# Editing an antibody against a CATRA-associated small protein

The target is a CATRA-Associated Small Protein domain-containing protein from Pseudonocardiaceae.

Target sequence (its residues carry no prefix): MLEREARNDALDVLDDLLGWELPSDRWPEVSARLTALAAAVRANDSAGVTAATVQLELISPLMGPGMGKEPTVPPTDAVREQQAEIVDSLRDKPDDDHPRTG

Starting antibody Fv (heavy chain H: and light chain L:, each numbered sequentially): VH: QVQLVQSGAELKKPGSSVKVSCKASGYNFNIREVNWVKQAPGQGLEWIGRIMRVVLIPHYNQDFKDKATLTVDKSTNTAYMELSSLRSEDTAVYYCARLHQFRPSDWGQGTLVTVSS VL: DIQMTQSPSTLSASVGDRVTITCKASENIYKKLSWYQQKPGKAPKLLIYGASNLHTGVPSRFSGSGSGTDFTLTISSLQPDDFATYYCGQIYSVNSTFGQGTKVEVK

All structures and binding outcomes here are computed predictions, not laboratory measurements.

## The heavy and light loops

Q: How do H:M52Y and H:F102M change affinity for the target?

A: They are predicted to raise it. In CDR-H2, H:Y52 keeps methionine's contacts with E57 and M63 but gives up L62. In CDR-H3, H:M102 stays against E21 and leaves G19. Nearby H:V55 gains contact with target V54, so CDR-H2 may sit better, though neither edit can be credited alone. This mutant becomes the template, the best design so far, on which further edits are made.

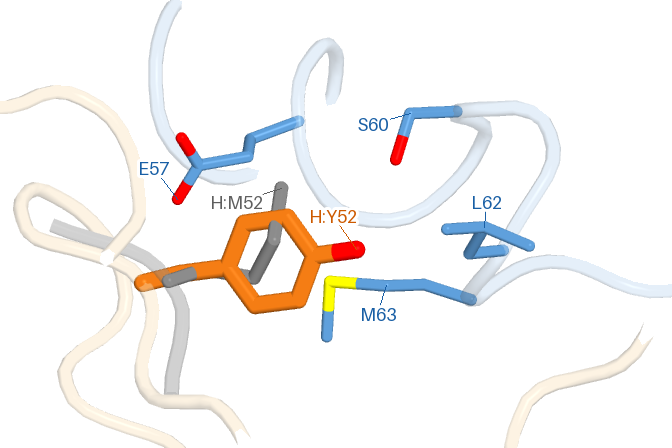
H:M52Y beside E57, L62 and M63, with the old side chain gray, the new one orange and target residues blue. Only one of the repeated predictions is pictured each time, with dashes for its possible hydrogen bonds; a bond that most other predictions lack is treated as absent in the text.

Q: Do H:H59N, L:Y30H, L:K32R and L:Y92G loosen the binder's hold?

A: Yes, the modelled hold is weaker, and the template stays. L:R32 loses lysine's salt bridge to E21 and hydrogen bond to T72, L:G92 loses tyrosine's bond to the G68 backbone, and H:N59 leaves M63. L:H30 meets T72 instead of E70, and the binder shifts. Shedding several anchors together probably explains the decline.

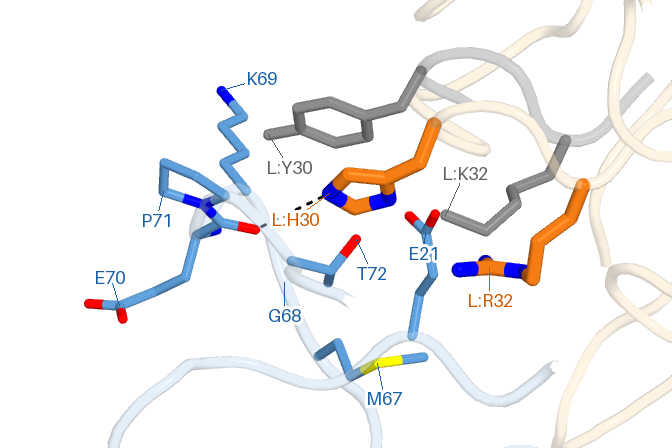
L:Y30H and L:K32R near E21, E70 and T72.

## The acidic helix and its surroundings

Q: Does the H:R32L, H:V55S mutant show enhanced affinity over the template?

A: Yes, predicted affinity is greatly enhanced, and both edits are kept. In CDR-H1, leucine trades arginine's salt bridge with D16 for packing along D12, V13 and D16: even an acidic helix offers nonpolar surface. In CDR-H2, H:S55 sheds valine's packing but keeps the backbone hydrogen bond to E57 and adds one through its hydroxyl. H:R53 also gains a salt bridge with D12. Either edit, or both, could be responsible.

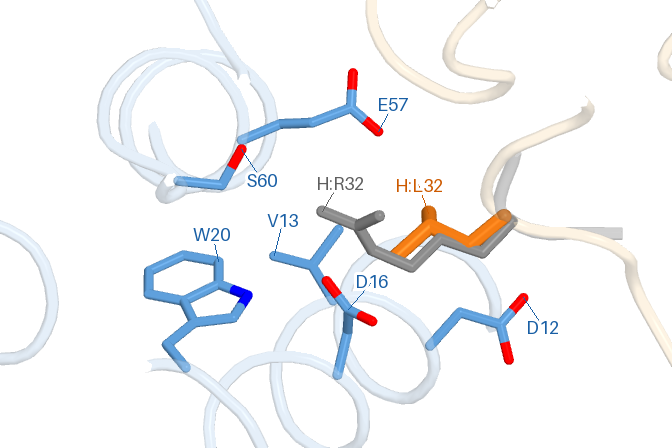
H:R32L beside D12, V13 and D16.

Q: Is the mutant with H:N30H, H:L32I, H:R103E and L:Y92F predicted to bind more strongly?

A: No, it is predicted to bind far more weakly and is dropped. H:H30 and H:I32 preserve their predecessors' helix contacts, and L:F92 rests on G68. The clearest loss is in CDR-H3, where H:E103 gives up arginine's salt bridge and hydrogen bond with D15. A negative charge near this acidic patch is a plausible cause.

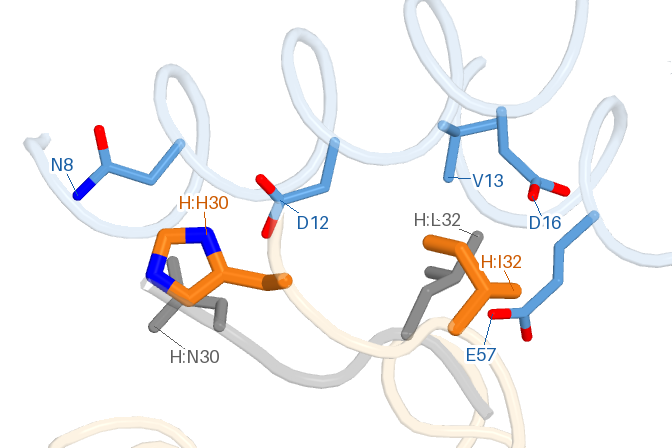
H:L32I and H:N30H near D12, V13 and D16.

Q: What do H:E33P, H:M102Q, L:Y30N and L:V94E do to affinity?

A: They probably lower it sharply, so the template stands. H:P33 removes a negative charge near D16 and touches L62, H:Q102 hydrogen-bonds to the E21 backbone, L:N30 bonds to E70, and L:E94 remains peripheral. However, H:N30 loses its bond to D12, and H:L32 leaves V13 and D16. Proline's rigid backbone may distort CDR-H1.

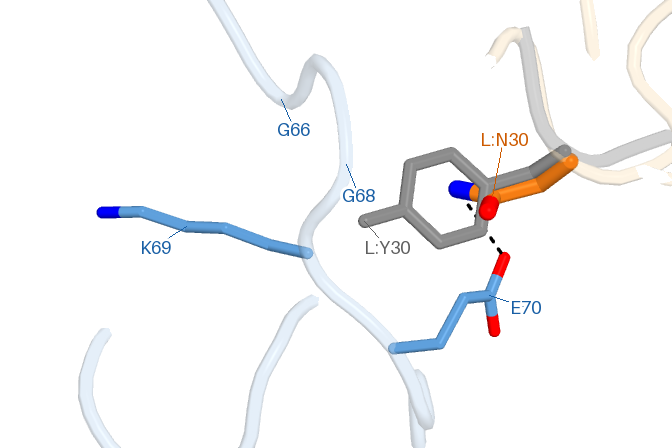
L:Y30N near G68, K69 and E70, with the old binder laid onto the new pose.

Q: Do H:L32R, H:Y52F, H:M102G and L:V94I weaken the hold on the target?

A: Yes, the computed hold is much weaker, and none is kept. H:R32 recovers the D16 salt bridge at the expense of packing on D12 and V13, while H:G102 has no side chain to reach E21. H:F52 adds L62 and L:I94 settles against G64, but the binder shifts, parting H:R50 from L62 and H:I57 from M63. This fits a preference for H:L32 over arginine without proving it.

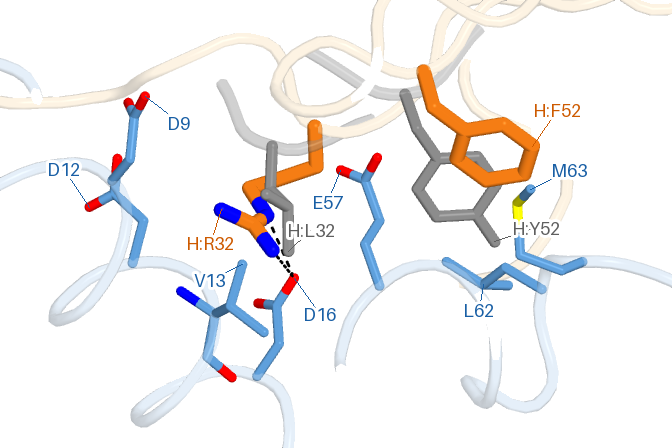
H:L32R and H:Y52F near D12, D16, E57 and M63.

## The target loop from L62 to T72

Q: Do H:R50I and L:V94L improve on the template's affinity?

A: No, predicted affinity is diminished, and both are discarded. H:R50 in CDR-H2 lies against L62, which the shorter isoleucine only grazes. L:L94, like valine, hardly reaches the target. H:Y52 and H:H100 pick up L62, but CDR-H3 loses contact with E21 and a bond to the D15 backbone. Arginine's reach may help seat the loops.

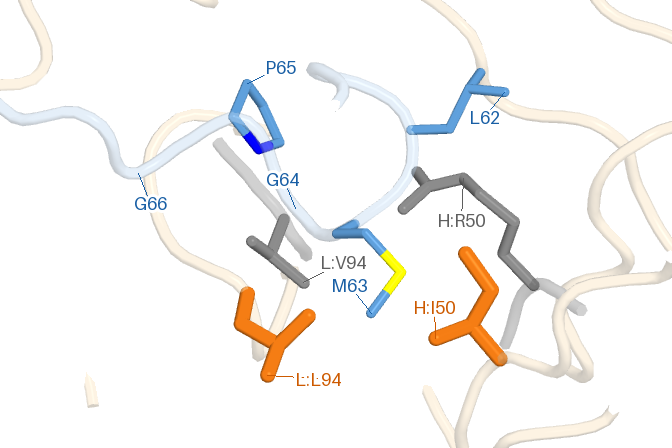
L:V94L and H:R50I beside L62, M63, G64 and P65.

Q: Is the H:R50K, L:Y30T mutant expected to bind more tightly?

A: No, it is expected to bind far more weakly, leaving the template unchanged. H:K50 keeps the positive charge but only brushes L62. In CDR-L1, the small L:T30 loses tyrosine's bond to the K69 backbone and its contact with P71. Loosening this target loop at both places probably contributes.

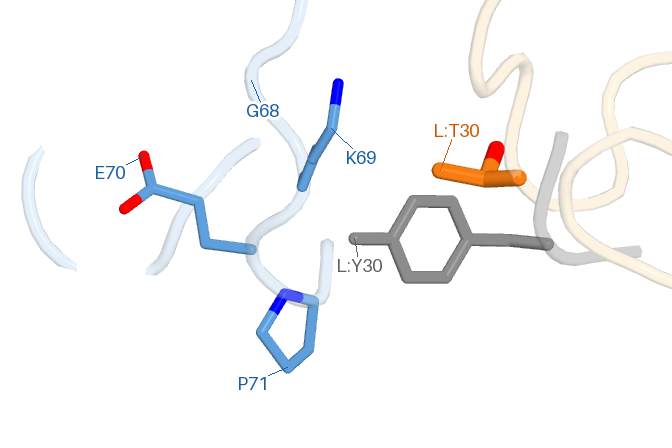
L:Y30T near G68, K69 and P71.

Q: How do H:E33Q, H:Y52R, L:Y30R and L:Y92K affect affinity?

A: They lower predicted affinity greatly and are not kept. H:R52 forms salt bridges with D12, D16 and E57, L:R30 pairs with E21, and H:Q33 removes a like charge near D16. Yet the binder shifts, H:L32 leaves V13 and D16, and L:K92 finds no steady partner. The new salt bridges seem to come at the cost of the existing fit.

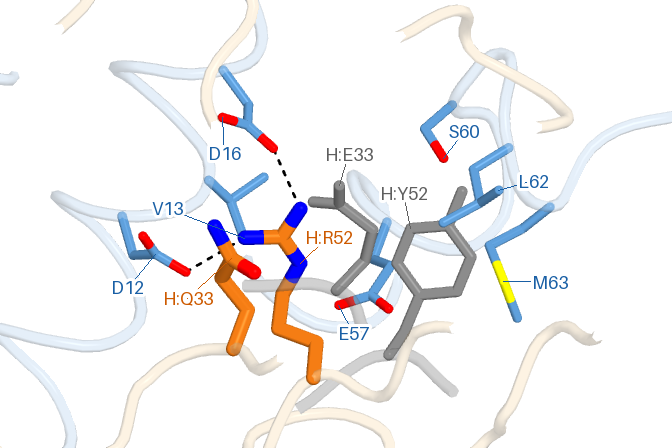
H:Y52R and H:E33Q near D12, D16 and E57.

Q: Do H:E33V, L:Y30N, L:V94E and L:N95F reduce how well the binder holds on?

A: No, the predicted hold becomes firmer, and this mutant is the new template. The edited residues do little directly: H:V33 and L:F95 have no steady target contact, L:E94 skims the loop, and L:N30 gives up K69 and P71. Instead CDR-H3 changes its grip, with H:H100 and H:Q101 bonding to D15 in place of H:R103. Removing the charge of H:E33 near D16 may help, though mutants with proline or glutamine there fared badly. L:Y30N and L:V94E also appeared in the proline mutant, so context matters.

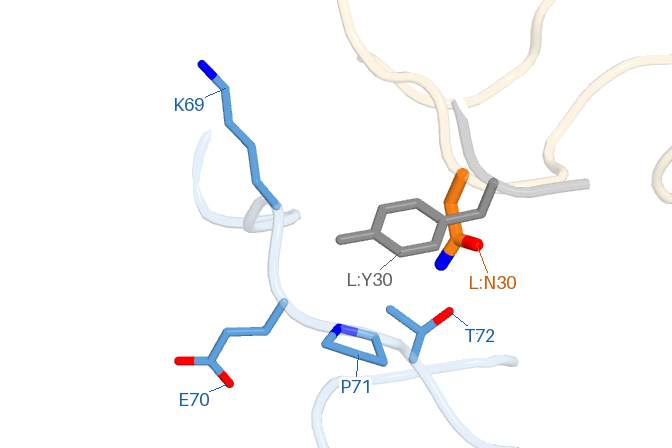
L:Y30N beside K69, E70, P71 and T72.

Q: Does the mutant with H:N30D, H:V54P, L:I91F and L:Y92R have higher affinity than the template?

A: No, it fares far worse in prediction and is set aside. It cannot be placed reliably on the target, so its contacts are unknown. In the template, the backbone of H:V54 hydrogen-bonds to E57, and proline cannot donate such a bond. H:D30 could also repel D12, and the CDR-L3 edits could disturb the bonds from L:Y92 to the M67 and G68 backbone.

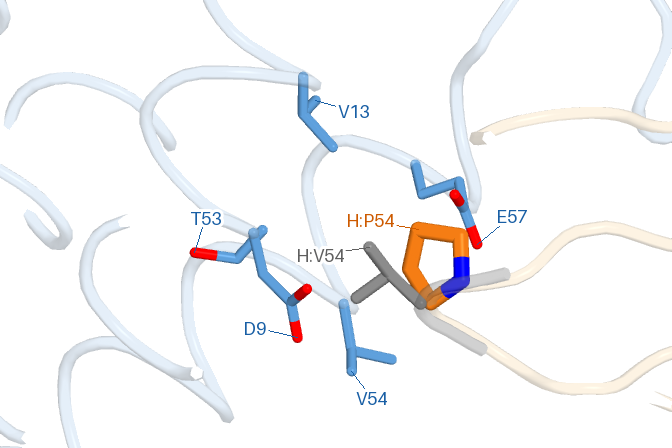
H:V54P near target D9, T53, V54 and E57, with the mutant laid onto the template's pose.

## CDR-H3 and its neighbours

Q: Is the H:R50K, H:L99Q mutant predicted to bind more strongly?

A: No, modelled binding is weaker, and the template stays. H:K50 adds a hydrogen bond to the L62 backbone, and H:Q99 meets L62 more fully than leucine does. Meanwhile, H:Q101 loses a bond to D15 and L:K32 loses its bond to T72, which may outweigh those gains.

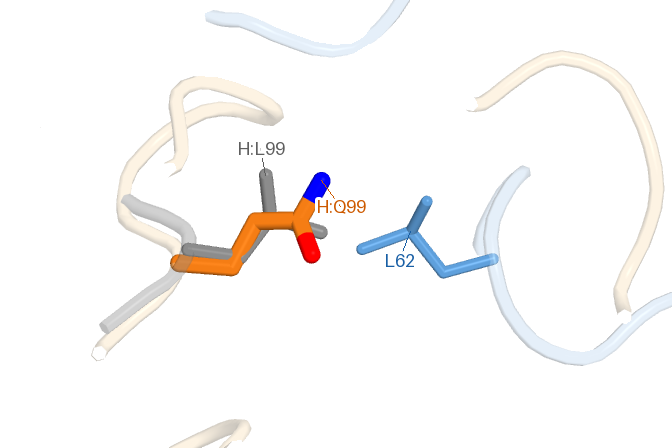
H:L99Q beside L62.

Q: How does affinity respond to H:Y52F, H:M102F, L:N30V and L:E94Y?

A: It is predicted to fall, so these edits are dropped. H:F52 adds L62, H:F102 keeps methionine's contacts with P61 and L62, and L:Y94 lies against G64 and P65, while L:V30 loses touch with the target. The same bonds to D15 and T72 disappear, and extra aromatic packing apparently cannot replace them.

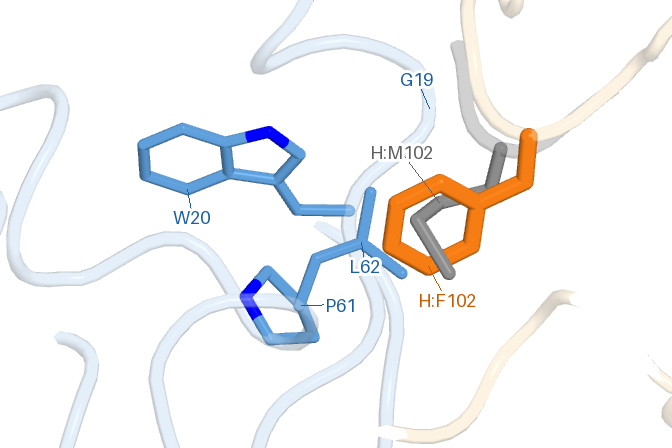
H:M102F near G19, W20, P61 and L62.

Q: Do H:L99F and L:Y92S loosen the binder's grip?

A: Yes, the predicted grip is looser, and neither is kept. H:F99 presses against L62, but L:S92 seems too short to make tyrosine's hydrogen bonds to the M67 and G68 backbone. Although L:N30 gains a bond to the E70 backbone, H:Q101 and L:K32 again lose bonds to D15 and T72.

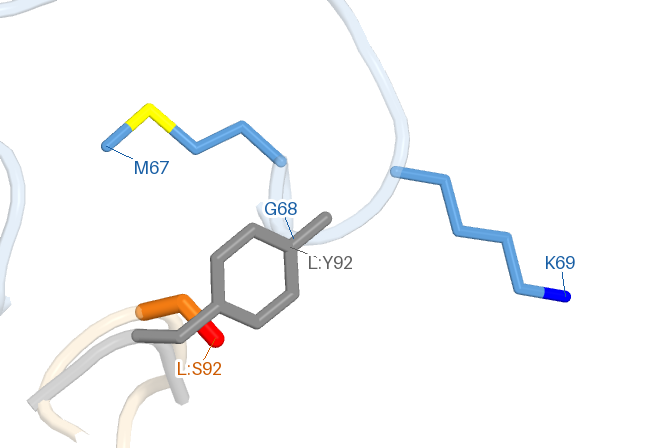
L:Y92S beside M67, G68 and K69.

## CDR-H1 and CDR-H2 against the helices

Q: Do H:V54F and H:I57R enhance affinity over the template?

A: No, computed affinity is diminished, and the template remains. H:F54 keeps valine's contacts with target D9, T53, V54 and E57, and H:R57 still touches M63. The cost appears nearby: H:R53 loses its salt bridges to D9 and D12, and H:L32 leaves V13. The larger side chains may displace their neighbours.

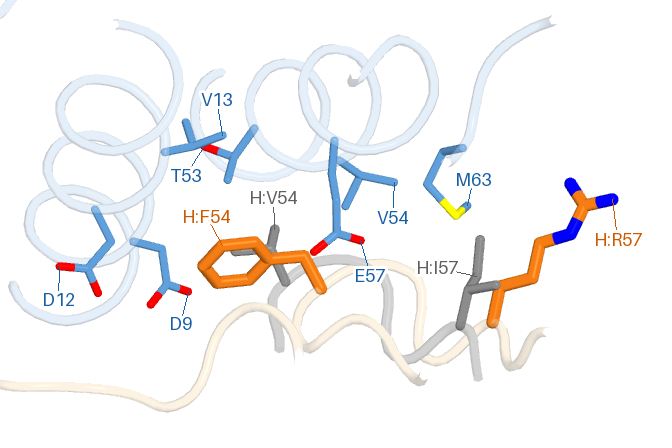
H:V54F and H:I57R near D9, D12, E57 and M63.

Q: Is the H:N30S, H:L32P mutant expected to bind more strongly?

A: No, predicted binding is comparable, and the template is retained. H:S30, like asparagine, only grazes the helix. H:P32 keeps D16 but leaves D12 and V13, and H:V54 loses much of its packing. The contacts do not explain why these losses are tolerated.

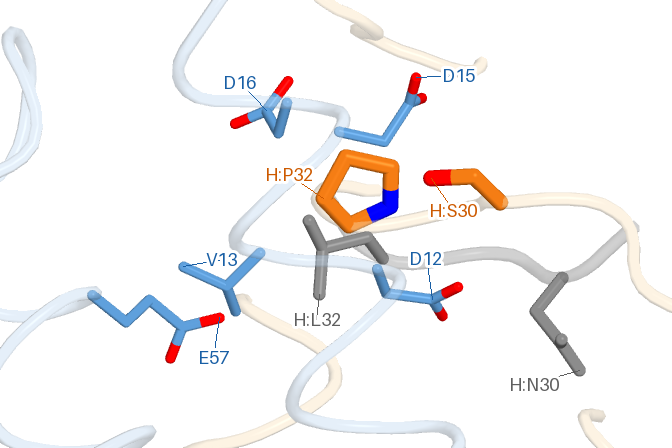
H:L32P and H:N30S beside D12, V13, D15 and D16.

Q: How do H:Y52F and H:R53M change affinity?

A: They are predicted to lower it greatly and are not adopted. No dependable bound structure emerges, so any explanation is inference. H:Y52 lies against E57 and M63 in the template, and phenylalanine removes only its hydroxyl. Methionine cannot make the salt bridges from H:R53 to D9 and D12, which seems the likelier cause.

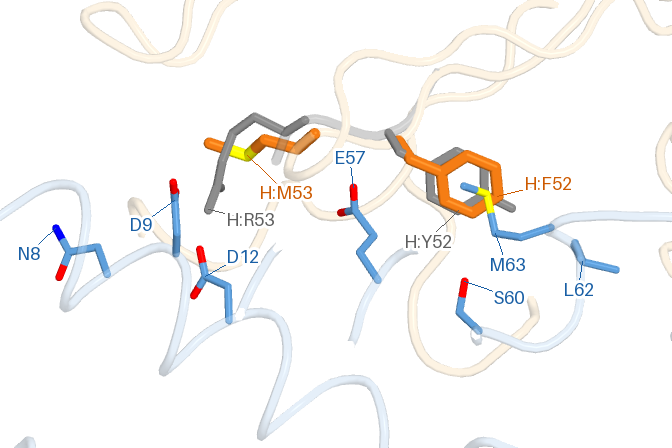
H:Y52F and H:R53M near D9, D12, E57 and M63, with the mutant laid onto the template's pose.

## The whole interface

The best design carries H:R32L, H:E33V, H:M52Y, H:V55S, H:F102M, L:Y30N, L:V94E and L:N95F. It is predicted to bind far better than the starting antibody, with a confidently modelled interface.

Final sequence: VH: QVQLVQSGAELKKPGSSVKVSCKASGYNFNILVVNWVKQAPGQGLEWIGRIYRVSLIPHYNQDFKDKATLTVDKSTNTAYMELSSLRSEDTAVYYCARLHQMRPSDWGQGTLVTVSS VL: DIQMTQSPSTLSASVGDRVTITCKASENINKKLSWYQQKPGKAPKLLIYGASNLHTGVPSRFSGSGSGTDFTLTISSLQPDDFATYYCGQIYSEFSTFGQGTKVEVK

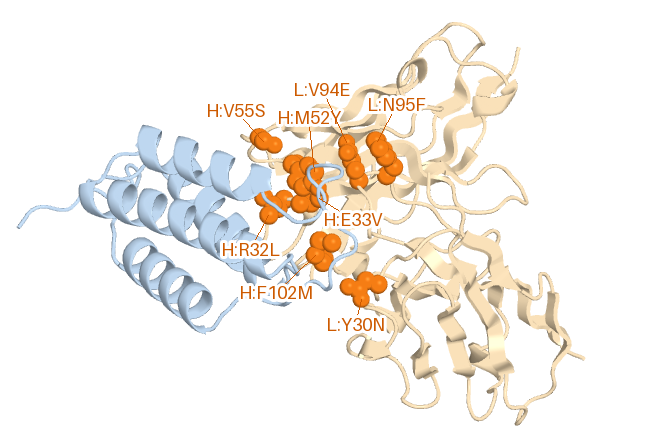
The final complex, with the target pale blue, the binder pale orange and side chains that differ from the start as orange spheres.

Because edits always come in groups, the preferences at single positions are inferred. The predictions favor an interface centred on CDR-H2: positive H:R53 for D9 and D12, compact nonpolar H:V54 against the helices, and a small hydroxyl at H:S55 for E57. H:R50, H:Y52, H:I57 and H:H59 cover L62 and M63, while framework H:K74 pairs with E5 and D9.

Around this centre, they favor nonpolar H:L32 along D12, V13 and D16, with uncharged H:V33 beside it, polar H:H100 and H:Q101 for D15, and H:M102 against P61 and L62. On the light chain, they favor L:K32 for E21 and T72, and the long, hydroxyl-tipped L:Y92 for the backbone of M67 and G68.

Every mutant that replaces H:R50, H:Y52, H:R53, H:V54 or L:Y92 is predicted to bind more weakly. The predictions also argue against adding bulk or positive charge where the new contacts cost the binder its established ones.